The target was the RNA-binding protein KhpA from an Actinomycetota bacterium.

Target sequence: MSDEHATEMVARFARAMVEHPEEVSAVLGEDRGEPCVDLFVAEADRGQVIGRGGRGAHALRILLRAATGPRSAGGLGLRIVD

Starting nanobody, numbered sequentially along the chain: QVQLQESGGGLVQAGGSLRLSCAASGRTFSLKAMGWFRQAPGKEREFVATIILRNGITYYTDSVKGRFTISRDNAKNTVYLQMNSLKPDDTAVYYCAAARKPTGSIFSEEGYDYWGQGTQVTVSS

Here is the predicted structure of the unmutated complex.
């Protein structure tokens, strides 16, 4: 799965987790030269996405790993933008 | 109520450099992102670069990556666009834009609440 498809997939999953799905978007960004998914959500929904003990954010990272696979060079990270 | 004022535009030879500035005034504490768009004659205004003010994350359109750098000076509520290796295709009016809520449409005009008047950049061959 391409990085662009994985980015959109994360956005779709995040929309299912939140009270303001219309404020969810995800873009392909860079962190120190490495590609990553930057996820935007409503401020009120950040807690739902991160979840207790980071479980929500962890689930989104697992989703990215499944979509891009462990064989992908560099791996695709996740940032929840604030 | 935010006002944006661009400066630093002008005429430059291809391969040259310019630095644009955008000073924000008013209720600037409410801003979450600031960025630049440009509009060439006869074309739609297009995204160039944006910086997220809280953490400094930056985004660029592909055609300017490696040549343009967006940065900020939070002490002065000012963002800059350093434009290096300029090409004739970079000729446009450059607009500063600012958003209170950058979620959604950060790469499109709809994602921004406030706009400057524009500053002309002309790159001659």
């Amino acid at each position: 799965m391409s990085d662009e498809h994985a980015t959109e997939m994360v956005a779709r999953f995040a929309r299912a987790m939140v009270e303001h799905p219309e404020e969810v978007s995800a873009v392909l960004g860079e962190d120190r030269g490495e590609p990553c998914v930057d996820l935007f959500v409503a401020e009120a929904d950040r807690g739902q996405v991160i979840g207790r003990g980071g479980r929500g954010a962890h689930a989104l990272r697992i989703l990215l790993r499944a979509a891009t696979g462990p064989r992908s060079a560099g791996g695709l990270g996740l940032r929840i933008v604030d | 109520q935010v006002q944006l004022q661009e400066s630093g535009g002008g005429l430059v030879q291809a391969g040259g450099s310019l630095r644009l500035s955008c000073a924000a005034s008013g209720r600037t504490f409410s801003l979450k992102a600031m960025g630049w768009f440009r509009q060439a004659p006869g074309k739609e205004r297009e995204f160039v670069a944006t910086i997220i003010l809280r953490n400094g994350i930056t985004y660029y359109t592909d055609s300017v990556k490696g040549r343009f750098t967006i940065s900020r000076d939070n002490a002065k509520n000012t963002v800059y666009l350093q434009m290096n290796s300029l090409k004739p295709d970079d000729t446009a009016v450059y607009y500063c834009a600012a958003a209170r809520k950058p979620t959604g449409s950060i790469f499109s005009e709809e994602g921004y609440d406030y706009w400057g008047q524009g500053t002309q950049v002309t790159v001659s061959s």

All the structures and binding changes here were predicted by computation, and none was confirmed by measurement.

The first candidate combined P102L and F107Y in the binder's CDR3 loop, and the prediction placed it above the starting design. P102 had only grazed the target's F40, whereas leucine packed against both F40 and D82. Tyrosine kept the old phenylalanine's contact with the target's V27. The backbone hydrogen bond to the target's S25 passed from the binder's G104 to T103, and the binder's Y59 lost its packing on V27. Better coverage of F40 was a plausible benefit, though neither replacement was tested alone. The pair became the current lead.

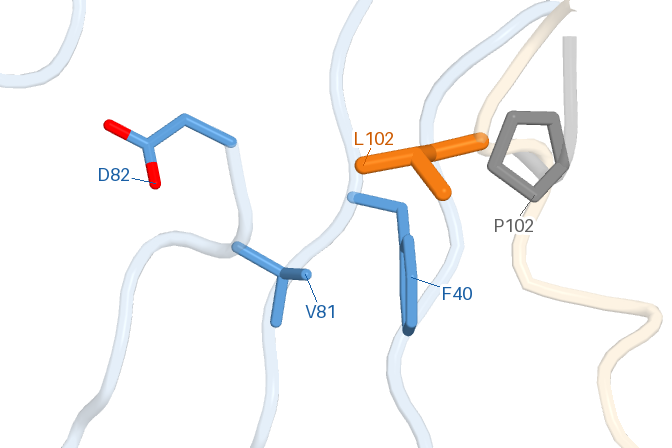
P102L near the target's F40, V81 and D82, with the old side chain in gray, the new one in orange and target residues in blue. Each close-up shows one of several predicted models, with close polar atoms joined by dashes; only those that persist from model to model count as bonds in the text.

After G104E, also in CDR3, the binder was predicted to hold the target more tightly than the current lead did. Glycine had brushed the target's S25, V27 and F40, while glutamate had a side chain to rest against S25. The binder's Y59 gained packing on the target's G29, and its I106 shifted from F40 to V27, although the L102 contact with D82 and the T103 hydrogen bond to S25 were lost. The gain may have come from this resettling as much as from the glutamate's own contact. G104E was carried forward.

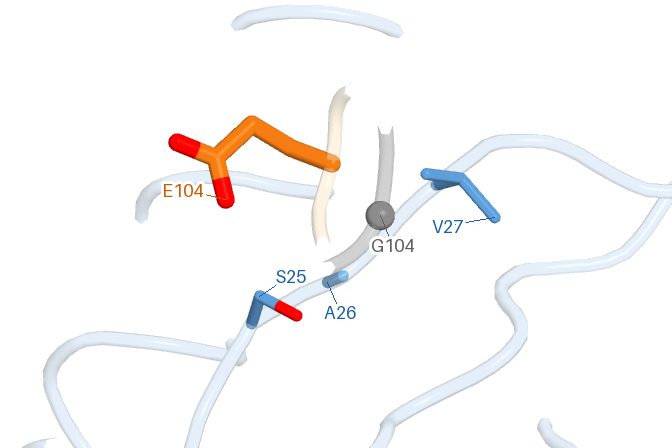
G104E beside the target's S25, A26 and V27, with the old binder laid onto the new pose.

With I106D applied, modelled binding weakened sharply. The CDR3 isoleucine had packed on the target's V27, and with aspartate there no reliable pose emerged. Burying a charge against a greasy side chain is costly, which probably explained the result. The replacement was dropped.

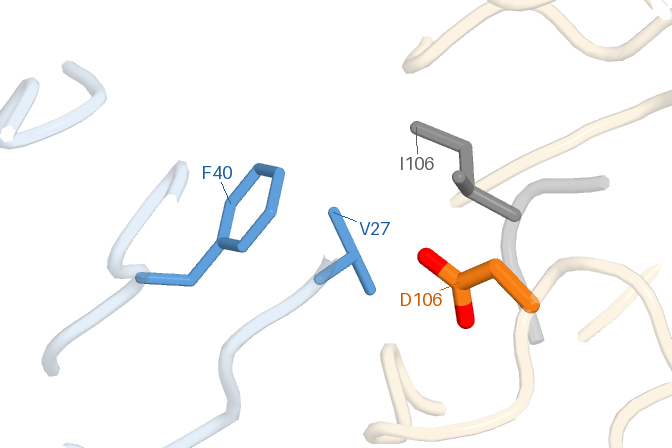
I106D with the target's V27 and F40.

Together, I57N in CDR2 and T103Y in CDR3 made the binder far less sticky in the prediction. I57 had packed on the target's R79, and T103 had lain loosely by S25, V27 and F40. The candidate could not be placed with confidence, so lost nonpolar packing at 57 and crowding at 103 both remained possible causes. Neither replacement was kept.

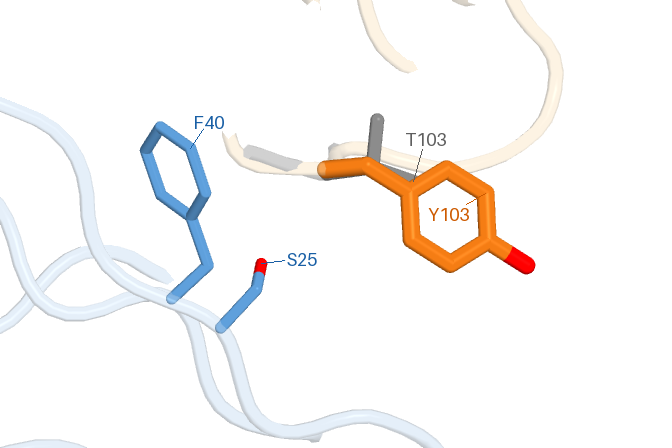
T103Y near the target's S25 and F40, with the variant laid onto the earlier design's pose.

When K101R was made in CDR3, expected binding stayed about flat. Arginine preserved the lysine's salt bridge with the target's E23 and added a hydrogen bond to the backbone of E22. Either positive side chain apparently served this acidic spot, and the current lead kept its lysine.

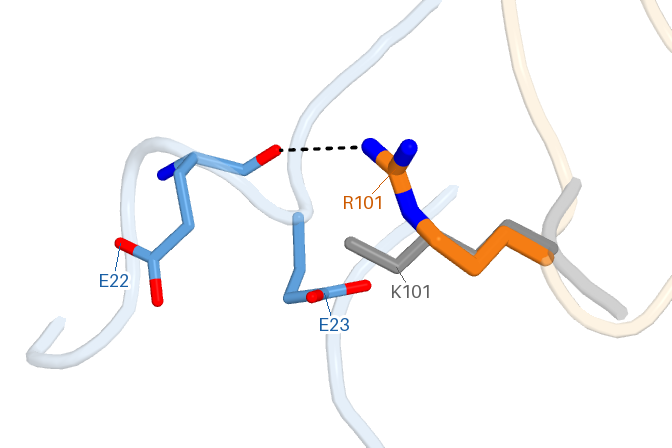
K101R with the target's E22 and E23.

E104I appeared to hurt predicted binding badly. Glutamate had packed on the target's S25, which isoleucine scarcely reached. New contacts from the binder's I52 to the target's F40, and from its N55 to the D82 backbone, did not compensate. Isoleucine branches right next to the backbone and may have suited this stretch of loop poorly, so glutamate stayed.

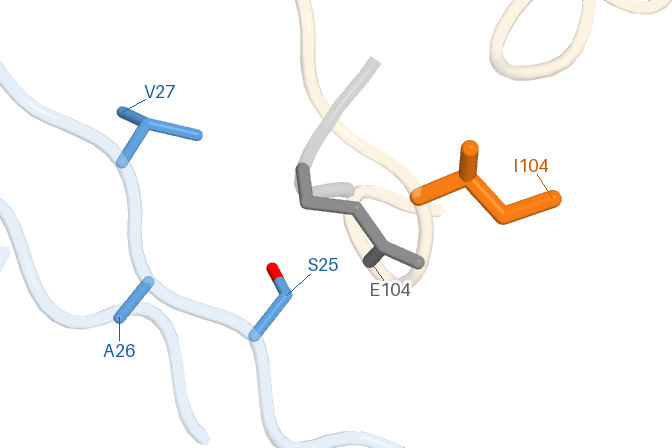
E104I beside the target's S25, A26 and V27.

The CDR1 replacement A33L came out above the current lead in the calculations. Neither alanine nor leucine made steady contact with the target, but the binder's I106 regained its packing on the target's F40. The larger side chain may have supported CDR3 from within the nanobody, an indirect effect that the contacts could not establish. This candidate became the current lead.

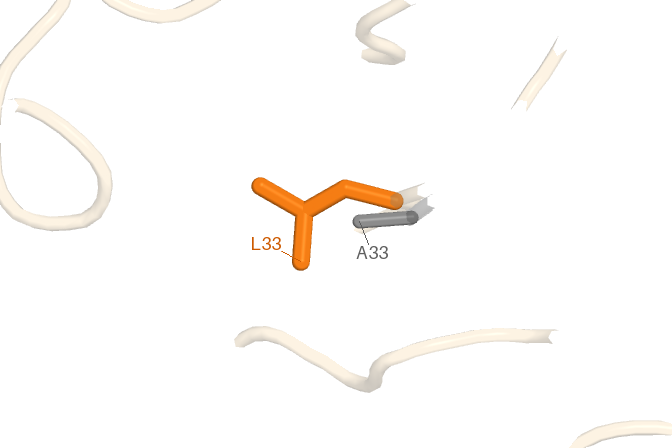
A33L, with no target residue close enough to be drawn.

After K101R on this new background, the binder was expected to hold on about as tightly as the current lead. Arginine simply took over the salt bridge with the target's E23, like for like, and was not adopted.

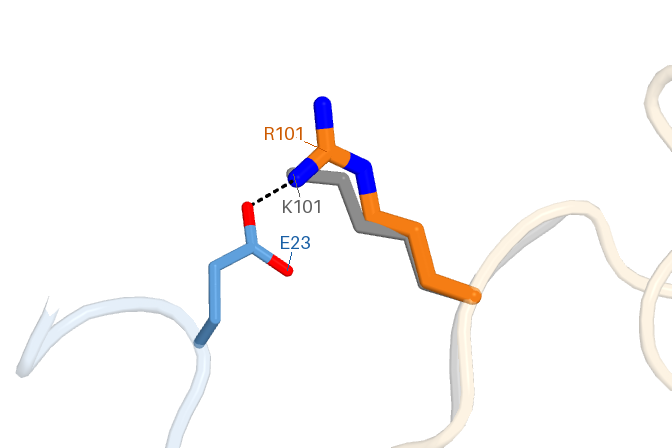
K101R with the target's E23.

With E104T, the modelled interaction became much weaker. Threonine gave up the packing on the target's S25 and only skimmed E8 and A26. The binder also lost its K101 salt bridge to E23 and its I106 packing on F40, while its I52 and Y59 picked up F40 and V27. Threonine is polar but branched like isoleucine, suggesting that shape was the shared problem. It was discarded.

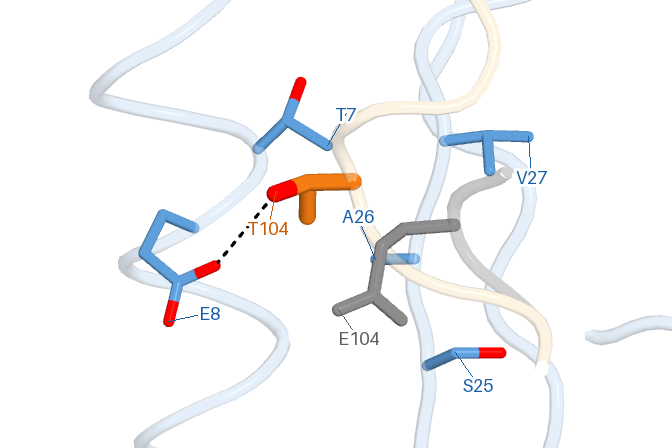
E104T among the target's T7, E8, S25, A26 and V27.

Pairing K101R with S105N left the binder no more or less sticky, as far as the prediction could tell. Arginine made a hydrogen bond to the backbone of the target's E22 in place of the E23 salt bridge. At CDR3 position 105, neither serine nor asparagine engaged the target steadily. The exchange seemed roughly even, and the current lead was unchanged.

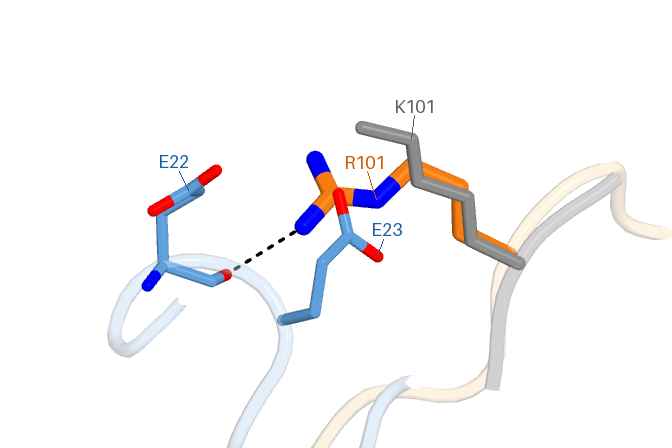
K101R next to the target's E22 and E23.

When Y59L and T103V were applied together, predicted binding fell steeply. In CDR2, Y59 had packed on the target's G29 and D38 and formed a hydrogen bond with D38, which a leucine side chain cannot do. Valine removed the hydroxyl of T103, a residue only lightly in touch with the target. Losing the tyrosine was the more obvious suspect, but with two replacements and no trustworthy pose, the blame could not be assigned. Both were dropped.

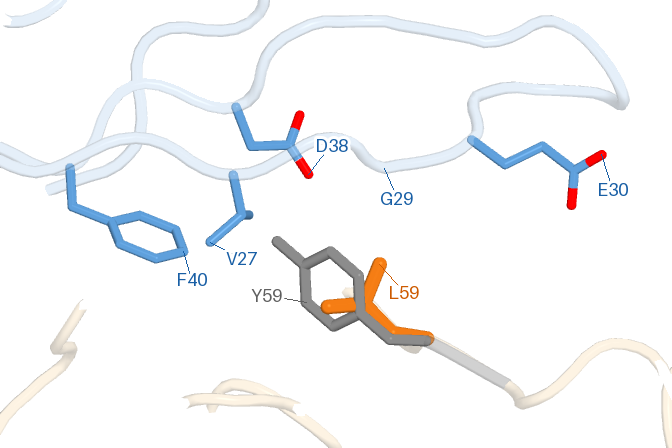
Y59L near the target's V27, G29, E30, D38 and F40, with the variant laid onto the earlier design's pose.

The combination of I57D and Y107M seemed highly damaging to computed binding. I57 had rested on the target's R79, and Y107 had formed a hydrogen bond with the backbone of L28. Aspartate offered less nonpolar surface and methionine had no hydroxyl, so either could have contributed. The model found no convincing arrangement, and the pair was set aside.

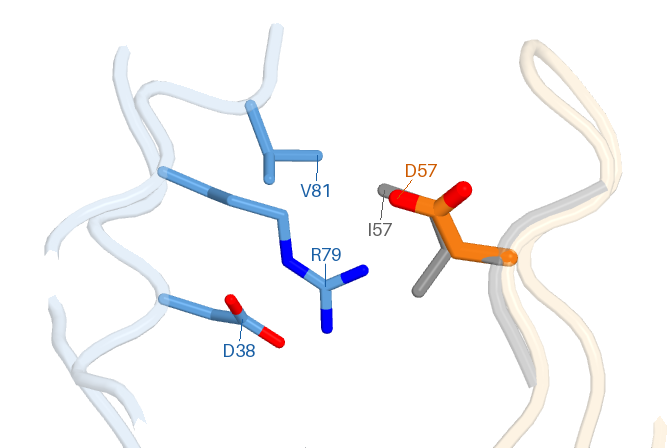
I57D near the target's D38, R79 and V81, with the variant laid onto the earlier design's pose.

Tested alone, I57D was placed far below the current lead, again without a dependable predicted pose. This replacement was therefore enough to cause such a drop, leaving the effect of Y107M unknown. An aspartate might look like a natural partner for the target's R79, but arginine also has a hydrocarbon stem that isoleucine can pack against, and the target's acidic D38 lay nearby. Isoleucine was retained.

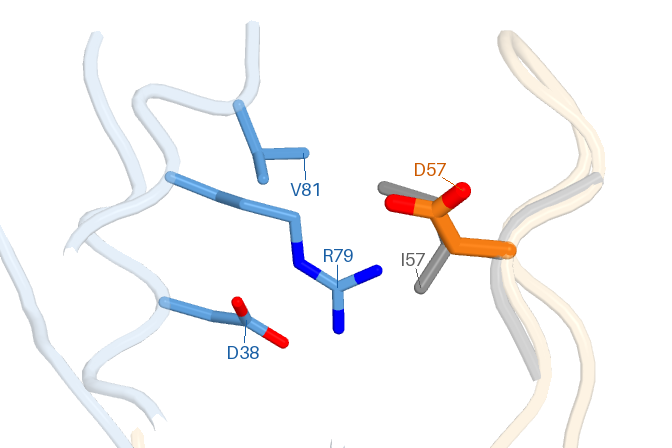
I57D alone by the target's D38, R79 and V81, with the variant laid onto the earlier design's pose.

After L102E, the binder was predicted to hold the target much more loosely. Glutamate still packed on the target's F40 but lost the backbone hydrogen bond that leucine had by then made with S25. The binder's R54 and K101 lost their salt bridges to E43 and E23, and R54 came close to the target's like-charged R46. New contacts from I52 to F40 and from R54 to the D82 backbone were not enough. A charge against the aromatic ring may have unsettled the wider interface, and leucine stayed.

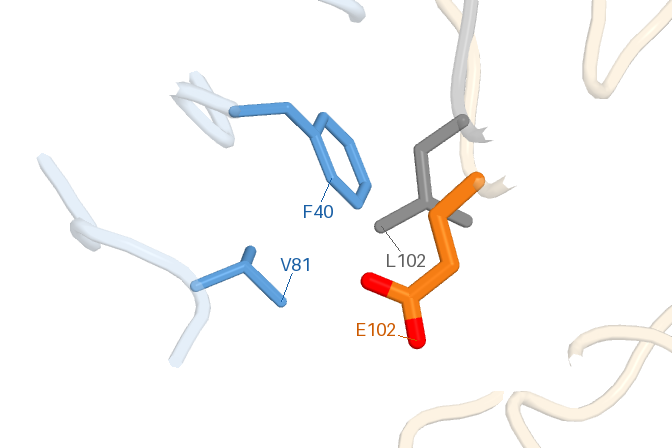
L102E with the target's F40 and V81.

With I57L, the computed interaction weakened. Leucine packed on the target's V81 instead of R79, and the binder's K101 lost its salt bridge to E23. Since leucine matches isoleucine in size and greasiness, shape appeared to matter here too. The current lead stood.

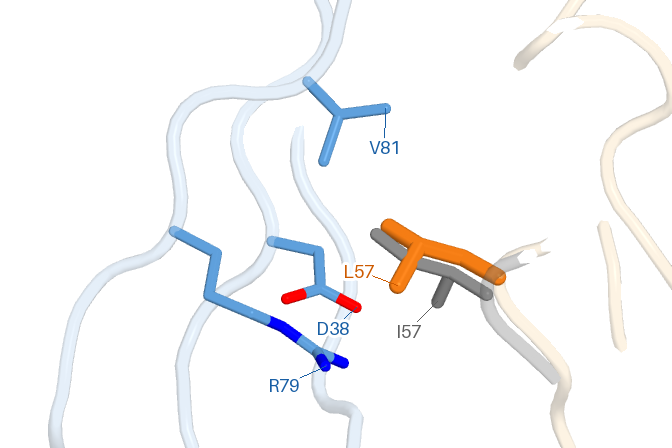
I57L with the target's D38, R79 and V81.

I57V made the binder less sticky in the model. Valine, a carbon smaller than isoleucine, made only glancing contact with the target's D38 and R79, and the binder's K101 again lost its bridge to E23. The branching was the same, but the reach was probably too short. Valine was not kept.

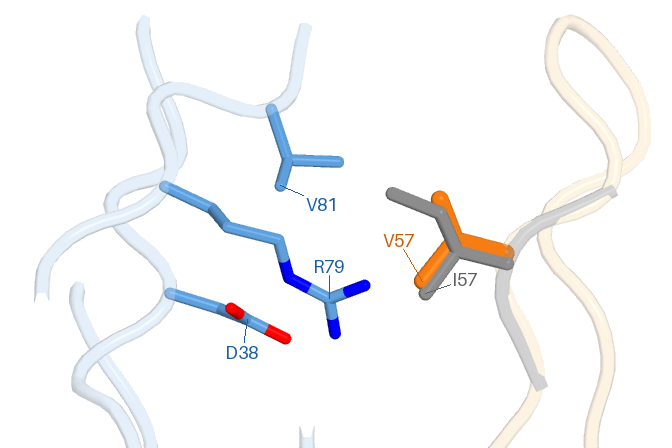
I57V with the target's D38, R79 and V81.

When I57L was combined with E104P, expected binding dropped a long way. Leucine again moved from the target's R79 to V81, while proline left S25 and merely brushed E8, A26 and V27. The binder's K101 bridge to E23 and I106 packing on F40 disappeared, despite new packing by its I52, Y59 and Y107. The fall exceeded that for I57L alone, suggesting that a rigid proline added to the harm. Both replacements were discarded.

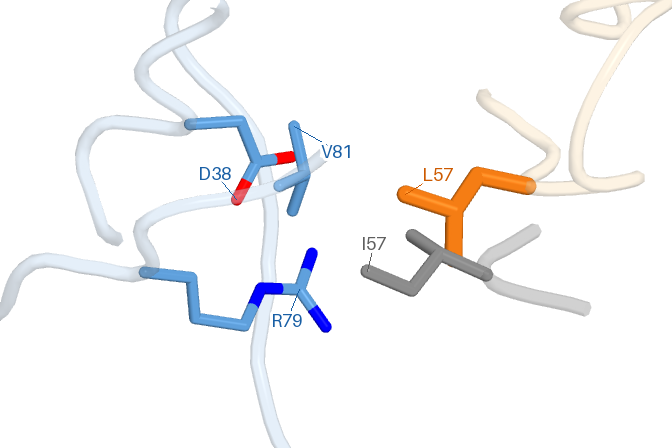
I57L, from the candidate with E104P, near the target's D38, R79 and V81.

E104K seemed to matter little for predicted binding. Lysine touched the target's S25, A26 and V27 only lightly, where glutamate had packed on S25. That the charge could be reversed argued against a specific electrostatic role for this position. The current lead kept glutamate.

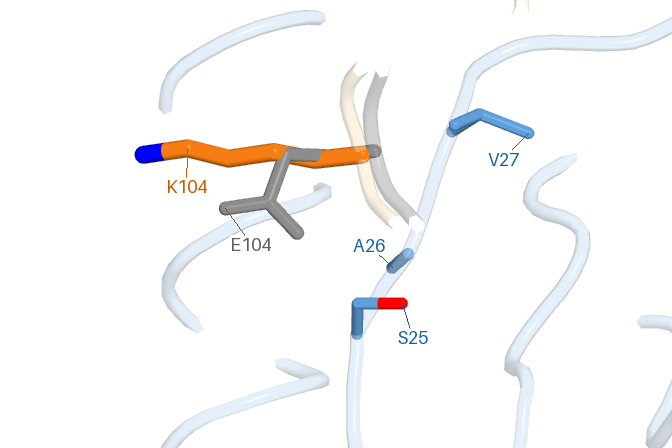
E104K beside the target's S25, A26 and V27.

The calculations put E104D about level with the current lead, and it was not adopted. The shorter aspartate also just skimmed the target's S25, A26 and V27, so firm packing on S25 was apparently dispensable. What glutamate, lysine and aspartate shared was a charged side chain with no branch next to the backbone.

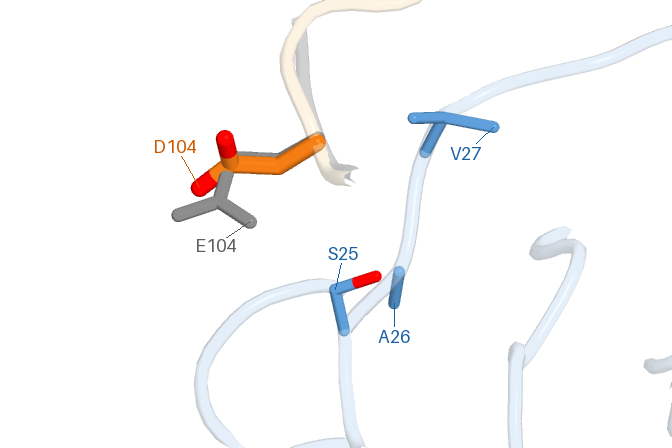
E104D beside the target's S25, A26 and V27.

The best design overall carried A33L, P102L, G104E and F107Y. It was predicted to bind far better than the starting nanobody, with a confidently modelled interface.

Final sequence: QVQLQESGGGLVQAGGSLRLSCAASGRTFSLKLMGWFRQAPGKEREFVATIILRNGITYYTDSVKGRFTISRDNAKNTVYLQMNSLKPDDTAVYYCAAARKLTESIYSEEGYDYWGQGTQVTVSS

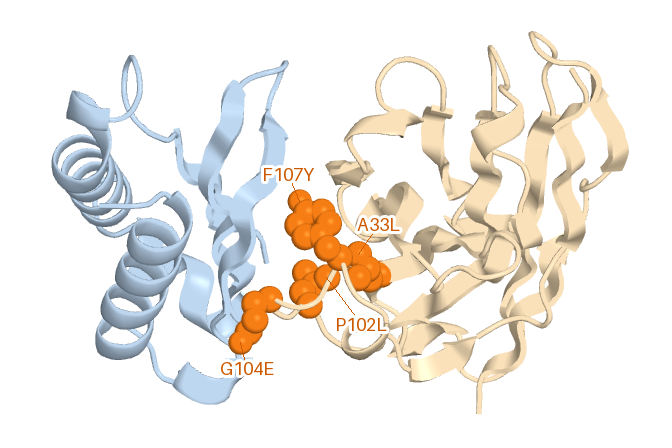
The whole final complex, with the target in pale blue, the binder in pale orange and side chains that differ from the start as orange spheres.

The predictions favored a binder that covered the target's exposed strands with nonpolar side chains: L102 on F40, I106 on V27 and F40, and I57 on R79. Acidic replacements at any of these binder positions were very costly, and at 57 even leucine and valine fell short. The binder's Y59 packed on the target's G29 and D38, with a hydrogen bond to D38, while Y107 bonded to the L28 backbone and the L102 backbone bonded to S25. Both tyrosines looked worth keeping, though neither was replaced alone.

Around that core, the favored design set positive residues against the target's acids, pairing R54 with E43, framework K65 with E30, and K101 with E23, where arginine did about as well. At binder position 104, the predictions preferred glutamate, aspartate or lysine and argued against glycine, isoleucine, threonine and probably proline. They also favored leucine over alanine at binder position 33, even though it had no steady contact with the target.